The target was the co-chaperonin GroES from Peptoniphilaceae, possibly just one domain of it: MNLKPLEDKLVIKKIEKEETTKSGIVLPSSAKEESNMAEVIAIGKGILDDEKKKDEIQVGDKIIFSKYAGSELEVEDEKFTIIKFSDILAVIK

The starting binder was an antibody Fv, made of heavy and light variable domains: VH: QVQLVQSGAEVRKPGASVKVSCKASGDGFSTSFLSWVRQAPGQGLEWMGGIKPKFGFANYAQAFQGRVTITANESTSTAYMELSSLRSEDTAIYYCARNDRKVGAMAYWGAGTLVTVSS VL: DIQMTQSPSTLSASIGDRVTITCRASEGISDRLAWYQQKPGKAPKLLIYKASSLLSGAPSRFSGSGSGTDFTLTISSLQPDDFATYYCQQLVSLPLTFGGGTKLEIK

Modelled complex:
Amino acid sequence: MNLKPLEDKLVIKKIEKEETTKSGIVLPSSAKEESNMAEVIAIGKGILDDEKKKDEIQVGDKIIFSKYAGSELEVEDEKFTIIKFSDILAVIK
Amino acid sequence: QVQLVQSGAEVRKPGASVKVSCKASGDGFSTSFLSWVRQAPGQGLEWMGGIKPKFGFANYAQAFQGRVTITANESTSTAYMELSSLRSEDTAIYYCARNDRKVGAMAYWGAGTLVTVSS
Amino acid sequence: DIQMTQSPSTLSASIGDRVTITCRASEGISDRLAWYQQKPGKAPKLLIYKASSLLSGAPSRFSGSGSGTDFTLTISSLQPDDFATYYCQQLVSLPLTFGGGTKLEIK
């Protein structure tokens, strides 16, 4: 099931580092290094219909976004983040 | 200038795995979104998944989640698609296709790799 | 997932005809639609991007129109070289879904 971002929102997938100990114990999420880099998964209509914004990003782009921006959620065992267009700091071209 | 050269045809039995390669020439392999698209005989195009080789994580269509692995090697400019637990329904031509960011669409296509799954 | 519905699935037309192929998205995709041409035994070839922009080198008899959910590909005067199957694709969200295709047959 896909997420449909509303208005000027987009769905991103953060690039995260997951760390484990030598014994294979997975560290808690609070101990993992948070990334402010992500890939664009879906783009809202408010972005696509805005002449200034529509050509700035496309699905598959890597972006740098405001750290801790947006709302995280899990759909079908995958983690996604919903952010506003204004939370994007740069697109890695 | 951009060319995508795919590995040759494969024959497999049900339950096996297959790994198809796609070697890019020209600029932009690492920074361009590359997709795998399959086409069963007489059928339409089906997007399987894609990867931007720089930063290396792949995205998959739900129908292939758990059976497909897409990877890329930047030093050789080569992408790979591996499909496991093959069934006869997986008989298809498998294309790699590369996005051109300026046009925002799949501007470059490999010639396709026929994978035949038969007992 | 965004479903892309093409019609007709098969179209027969004569050389010189004006031909229209349609594509409908299950939700708004703005102008993020591409059209591809595929000839038998060949890989698809990009023809139109962003709904209406003709790729450099494509014949000028091809045009695209539409925005939102309803899109058309038009061939103003059908030529023998236009015998092919045509696919639309949305590019707003993963998975990047294709339409079912329209096979164009020339009579």

The site combined strand residues such as Glu39, Ile41, Asp61 and Lys62 with a loop through Gln58 and a helical patch at Leu48 and Asp49. The heavy chain lay around Gln58 to Lys62 and the target's C-terminus, while the light chain met Ile41 to Ile43 and the helix. Below, binder residues are labelled heavy or light, and all others belong to the target. Numbering runs sequentially along each chain rather than following an antibody scheme.

Every structure and every effect on binding here was computed, not measured. Each mutant was built from the best design so far, the current lead, and compared with it.

The first mutant changed heavy Lys52 to Met in CDR-H2. The lysine lay against Lys62 and hydrogen-bonded to the backbone of Ile92. The predicted effect on binding was neutral, so the starting design remained the lead. Methionine kept the Lys62 contact without the hydrogen bond, suggesting that the amine was dispensable.

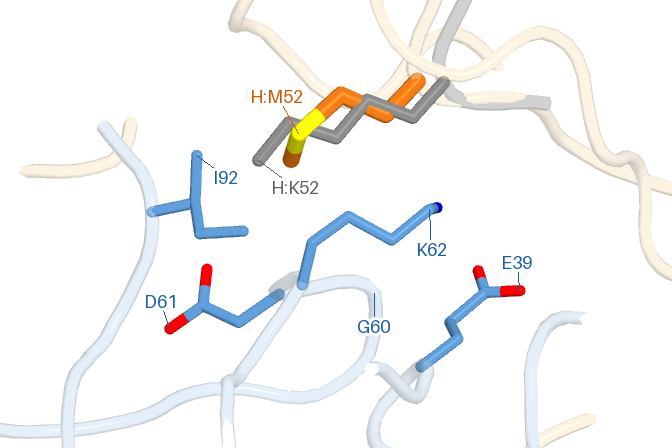
Heavy Lys52 to Met near target Lys62 and Ile92, with the old side chain gray, the new one orange and target residues blue. Each close-up shows one of several predicted models, with close polar atoms joined by dashes; the description keeps to bonds found in a majority of the models.

In CDR-H3 came heavy Arg101 to Trp. The arginine formed a salt bridge with Asp61, hydrogen-bonded to the Glu56 backbone and leaned on Gln58, though it sat near the like charge of Lys93. The mutant was predicted to associate less readily, and was dropped. Tryptophan touched all these residues and hydrogen-bonded to Asp61, but its bulk apparently could not replace the salt bridge and the bond to Glu56.

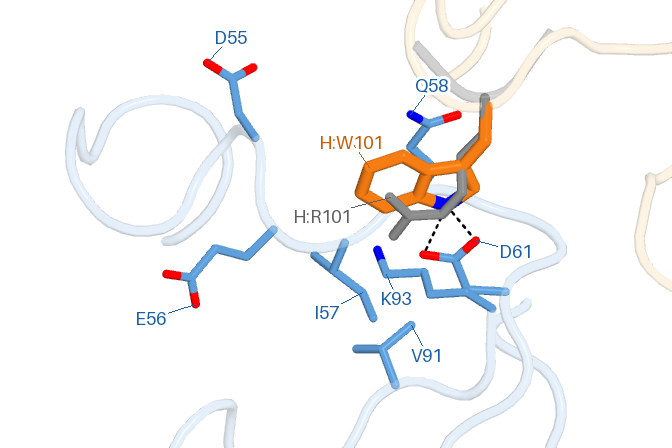
Heavy Arg101 to Trp, among target Glu56, Gln58, Asp61 and Lys93.

Nearby, heavy Asn99 to Arg replaced a residue that hydrogen-bonded to Gln58. Computed affinity improved, and this mutant became the current lead. Arginine kept that bond, rested against Gln58, and reached both the Val59 backbone and Asp61, with which it formed a salt bridge. Its length and charge probably suited this acidic spot, even though heavy Lys52 slipped off Lys62.

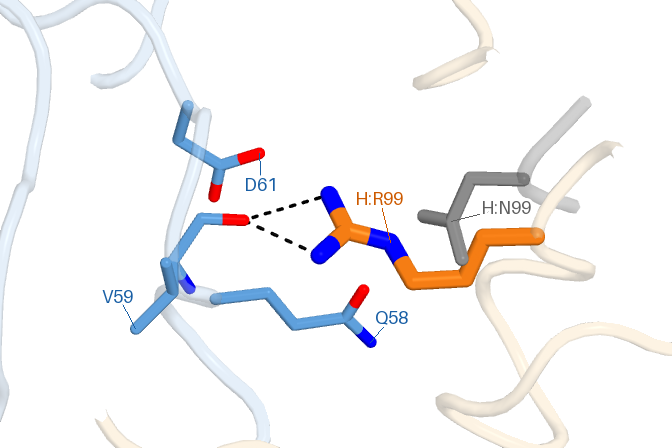
Heavy Asn99 to Arg, with target Gln58, Val59 and Asp61.

Light Ser30 to Leu altered a CDR-L1 residue that touched Leu48 and hydrogen-bonded to Asp49. In silico, affinity fell sharply, and the serine stayed. The mutant could not be placed on the target with confidence, so its contacts are unknown. Leucine cannot make that hydrogen bond and may have crowded the helix.

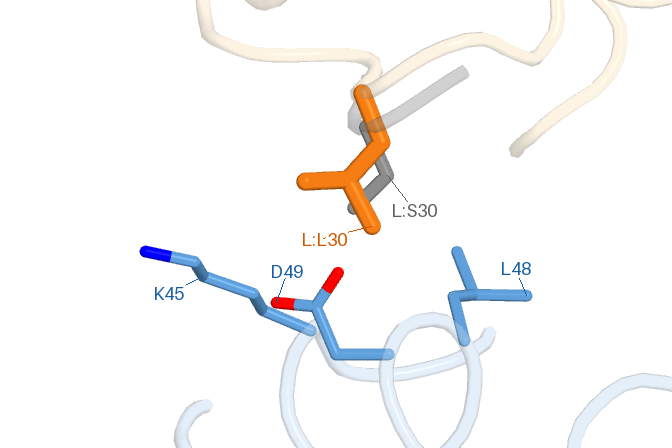
Light Ser30 to Leu, beside target Lys45, Leu48 and Asp49.

Heavy Phe33 to Ile changed the CDR-H1 ring that covered Gly60. The modelled effect was unfavorable, and the mutation was left behind. Isoleucine still touched Gly60, but heavy Lys52 lost a salt bridge with Asp61, heavy Phe57 left Glu39, and heavy Arg99 lost its bond to Gln58. A flat ring may fit better over glycine's exposed backbone and help position its neighbors.

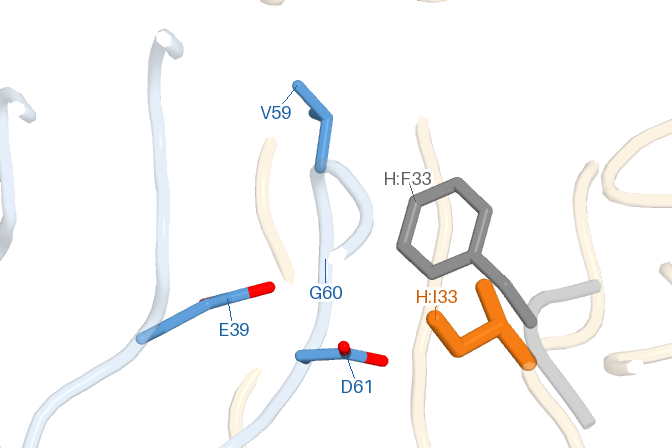
Heavy Phe33 to Ile, with target Glu39, Gly60 and Asp61.

Light Glu27 to Tyr swapped a CDR-L1 residue that rested against Lys4. This mutant was expected to associate about as readily as the current lead, which stood. Tyrosine made the same contact, so the negative charge seemed to matter little.

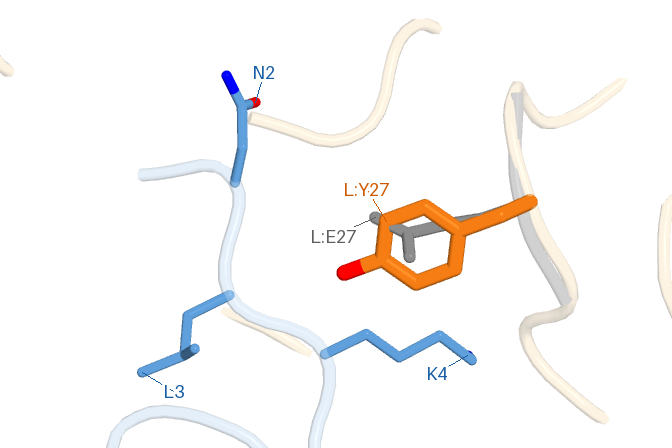
Light Glu27 to Tyr, next to target Asn2, Leu3 and Lys4.

In CDR-L3, light Ser93 to Asn changed a residue nestled against Ala42. Predicted affinity declined, and the mutant was set aside. Asparagine still met Ala42, but light Val92 lost its backbone hydrogen bond with Ile43, and light Glu27 left Lys4. The larger side chain probably nudged the loop away from the target strand.

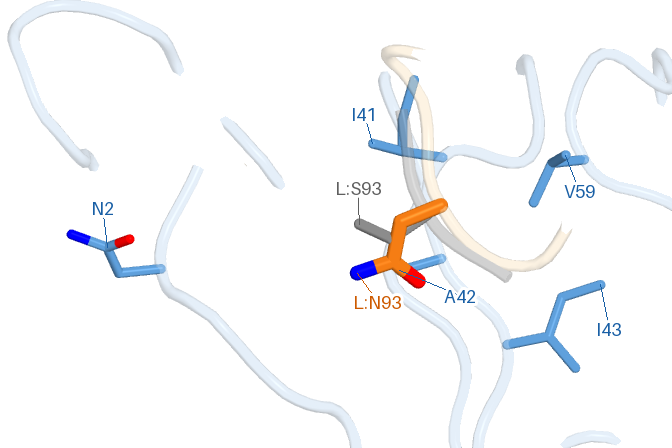
Light Ser93 to Asn, facing target Ile41, Ala42 and Ile43.

Next door was light Leu94 to Ile. The leucine touched Ile41 and Val59, and its backbone hydrogen-bonded with that of Ile41. The calculation left affinity about level, and the lead was unchanged. Isoleucine preserved these contacts, although heavy Phe57 moved off Lys13. Either isomer apparently suited this hydrophobic patch.

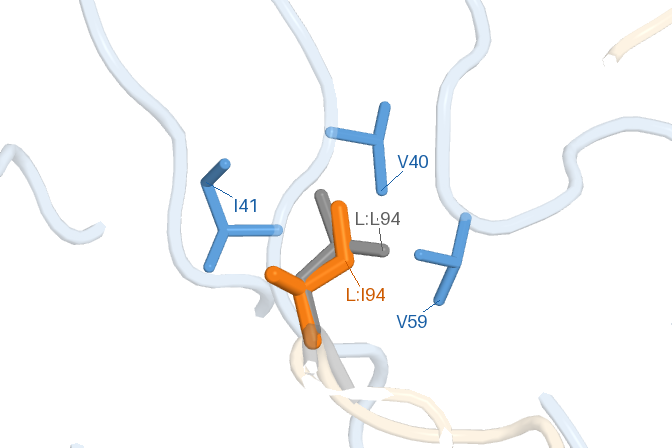
Light Leu94 to Ile, with target Val40, Ile41 and Val59.

One mutant combined heavy Thr31 to Ser, heavy Arg101 to Lys and light Glu27 to Asp. The threonine had touched Lys93, the arginine had engaged Glu56, Gln58 and Asp61, and the glutamate had met Lys4. The predicted effect was unfavorable, and none was kept.

Light Asp27 gained a salt bridge with Lys4, while heavy Ser31 only grazed Lys93. Heavy Lys101 kept its backbone bond to Gln58 but lost Glu56 and Asp61 and sat near the positive Lys93. Heavy Lys52 also lost its bond to Ile92. Losing the arginine is a plausible cause, but the combination cannot isolate it.

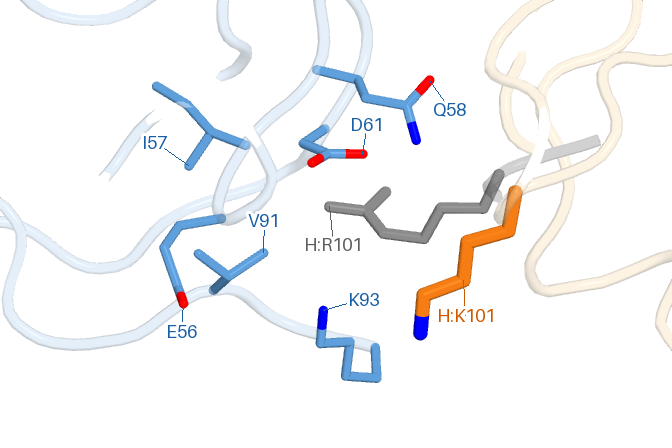
Heavy Arg101 to Lys, among target Glu56, Gln58, Asp61 and Lys93.

Light Leu96 to Phe enlarged a CDR-L3 residue that only brushed Val59. The mutant was modelled to associate less readily and went no further. The ring made firmer contact with Val59, and heavy Arg101 gained a hydrogen bond to Gln58, but heavy Arg99 lost its salt bridge with Asp61. The added bulk may have disturbed the neighboring CDR-H3.

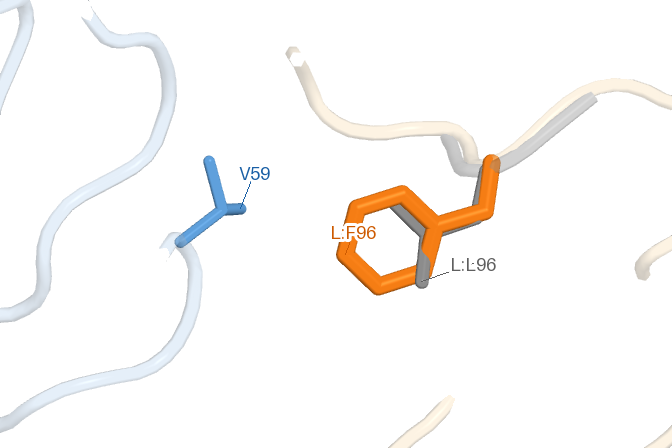
Light Leu96 to Phe, beside target Val59.

Heavy Lys54 to Val shortened a CDR-H2 residue that hydrogen-bonded to the backbone of Lys93. Computed affinity dropped, so the lysine was retained. Valine found no lasting contact, and heavy Phe57 came off Lys13. Reaching the target's C-terminus probably called for a long side chain with a polar tip.

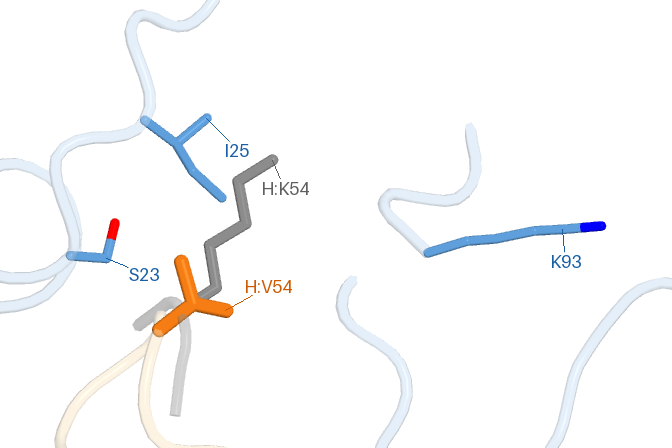
Heavy Lys54 to Val, with target Ser23, Ile25 and Lys93.

Light Ser93 to Ala returned to the position facing Ala42. In silico, this raised affinity, and the mutant became the current lead, with heavy Arg99 carried along. Alanine kept the Ala42 contact, while heavy Phe57 lost touch with Lys13. No new contact explained the gain, though a methyl group may sit more comfortably than a hydroxyl in a tight, nonpolar space.

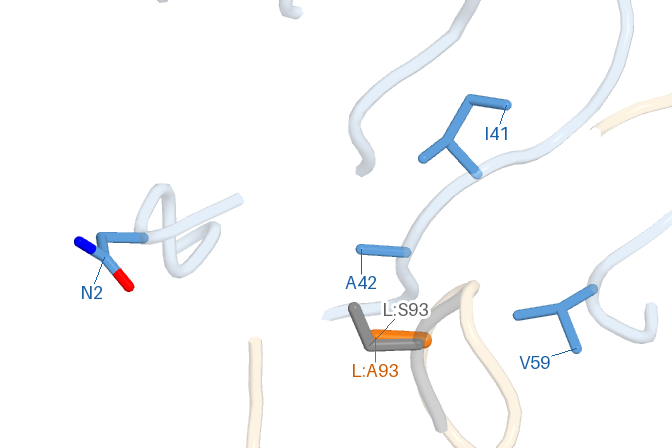
Light Ser93 to Ala, near target Ile41, Ala42 and Val59.

Light Val92 to Leu lengthened a CDR-L3 residue that touched Leu48 and shared a backbone hydrogen bond with Ile43. The predicted effect was strongly unfavorable, and valine stayed. Leucine still reached Leu48, but the backbone bond disappeared, along with light Ser30's bond to Asp49 and light Glu27's contact with Lys4. The extra length probably pushed both light-chain loops out of position.

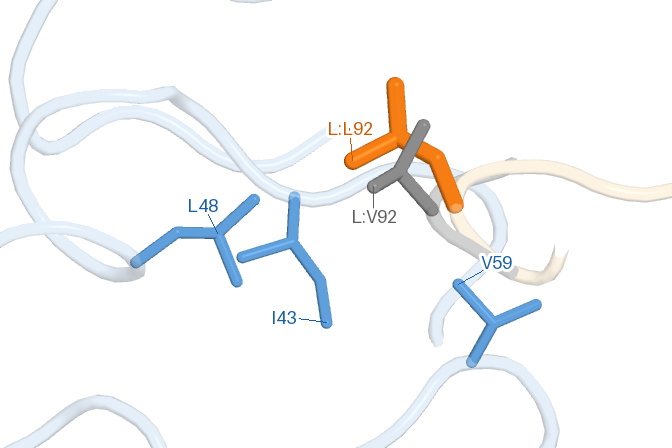
Light Val92 to Leu, with target Ile43, Leu48 and Val59.

Light Ala93 to Tyr put a ring where the methyl group had met Ala42. The mutant was expected to associate far less readily and was discarded. Tyrosine reached Lys4 and Pro5 as well as Ala42, light Val92 gained contact with Ile43, and heavy Lys54 regained its bond to Lys93. However, light Asp1 lost a backbone bond to Asn2, and light Glu27 left Lys4. As with asparagine, the likely problem was too little room, despite the added contacts.

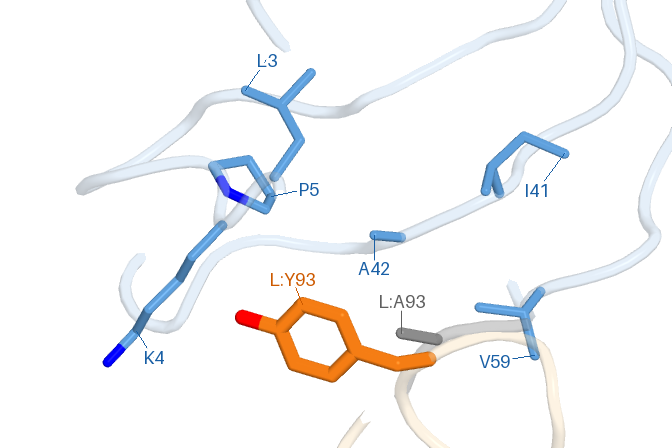
Light Ala93 to Tyr, among target Lys4, Pro5 and Ala42.

Heavy Thr31 to Ile changed the CDR-H1 residue lying against Lys93. Modelled affinity held steady, and the current lead remained. Isoleucine kept the contact, suggesting that threonine's hydroxyl contributed little.

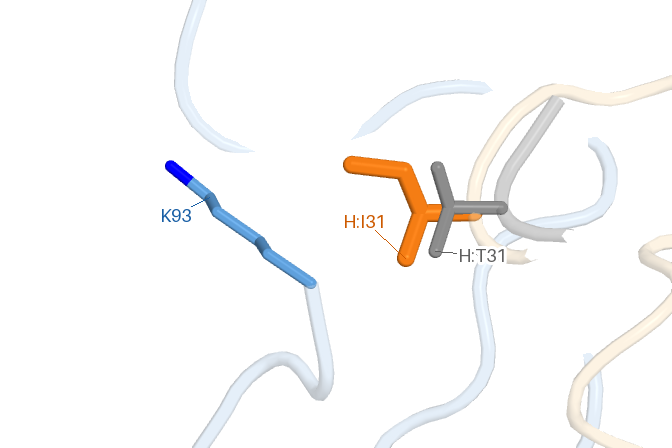
Heavy Thr31 to Ile, beside target Lys93.

Light Leu96 to Val trimmed the residue at the edge of Val59. In the calculation, affinity hardly moved, and the mutation was not adopted. Valine also just skimmed Val59, while heavy Lys54 gained a bond to the Lys93 backbone and heavy Lys52 lost its salt bridge with Asp61. The position seemed to tolerate shrinking better than enlargement.

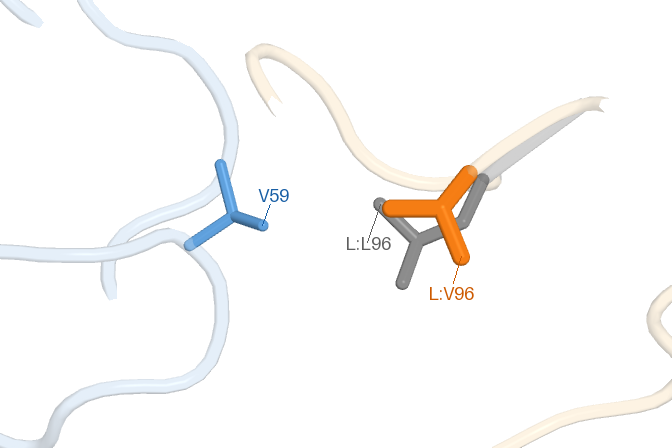
Light Leu96 to Val, near target Val59.

Heavy Phe57 to Tyr added a hydroxyl to a CDR-H2 ring that rested on Ile15. The computed effect was neutral, leaving the lead in place. Tyrosine lay against Lys62 instead, apparently trading one contact for another of similar worth.

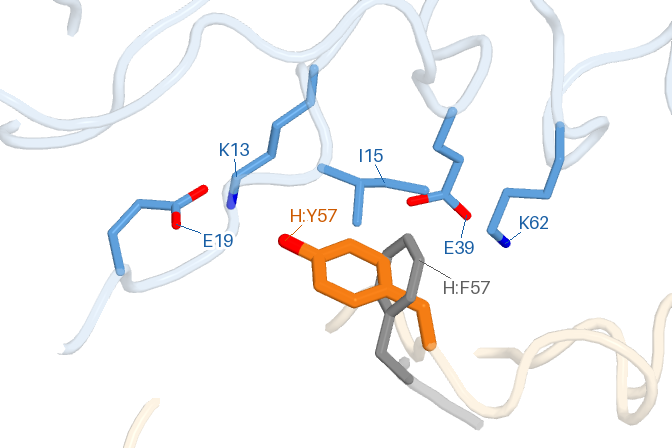
Heavy Phe57 to Tyr, with target Lys13, Ile15, Glu39 and Lys62.

Another mutant combined heavy Phe33 to Trp, heavy Lys52 to Met and heavy Phe57 to Ser. In the current lead, these residues respectively covered Gly60, formed a salt bridge with Asp61 and touched Ile15. The mutant was predicted to associate more readily, and all three mutations were kept.

Heavy Trp33 still covered Gly60 and added a hydrogen bond to Glu39. Heavy Met52 lay against Lys62, and heavy Ser57 only grazed Ile15 and Glu39. Heavy Asn59 gained a bond to Lys13, while heavy Thr31 left Lys93 and light Glu27 left Lys4. Tryptophan offers both a flat face and a hydrogen-bond donor, and the serine may have made room for rearrangement. Still, no single mutation can take the credit, and the methionine alone had been neutral in the starting design.

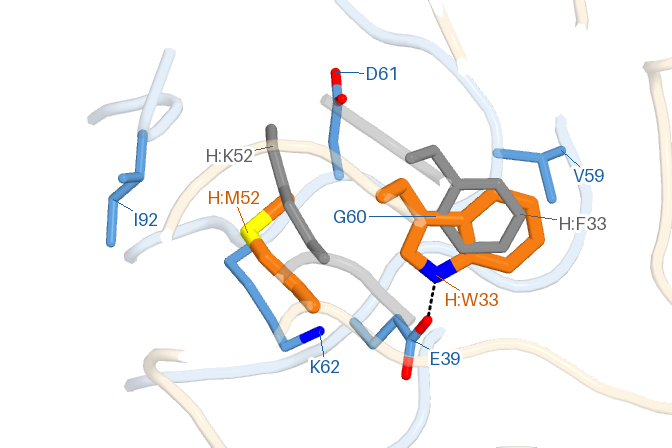
Heavy Lys52 to Met and heavy Phe33 to Trp, with target Glu39, Gly60, Asp61 and Lys62.

That mutant was the best overall, with a confidently modelled interface and far better predicted binding than the start. It carried heavy Trp33, Met52, Ser57 and Arg99, together with light Ala93.

Its sequence was: VH: QVQLVQSGAEVRKPGASVKVSCKASGDGFSTSWLSWVRQAPGQGLEWMGGIMPKFGSANYAQAFQGRVTITANESTSTAYMELSSLRSEDTAIYYCARRDRKVGAMAYWGAGTLVTVSS VL: DIQMTQSPSTLSASIGDRVTITCRASEGISDRLAWYQQKPGKAPKLLIYKASSLLSGAPSRFSGSGSGTDFTLTISSLQPDDFATYYCQQLVALPLTFGGGTKLEIK

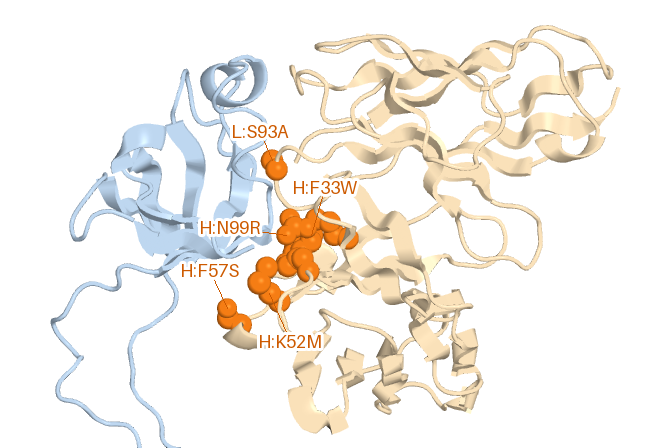
The final complex, with the target pale blue, the binder pale orange and the side chains that differ from the start as orange spheres.

For this target, the predictions favored arginines at heavy 99 and 101, where they could share Asp61 and hydrogen-bond along Glu56 to Val59. They favored an aromatic face at heavy 33 over Gly60, with tryptophan also reaching Glu39 in the best combination, and lysine over valine at heavy 54. Heavy Phe55 against Ile15, Met37, Lys62 and Ile92, and light Arg32 and Lys50 paired with Asp55, also supported the final model but were never varied.

On the light chain, the predictions favored a close fit that preserved the backbone bonds to Ile41 and Ile43: valine at 92, a tiny alanine at 93, and leucine or isoleucine at 94. A small, polar serine suited light 30 beside Asp49. Light 27 and heavy 31, 52 and 57 were more forgiving. The changes to avoid were added bulk at light 30, 92, 93 or 96, and trading a salt bridge or backbone hydrogen bond for a larger contact surface.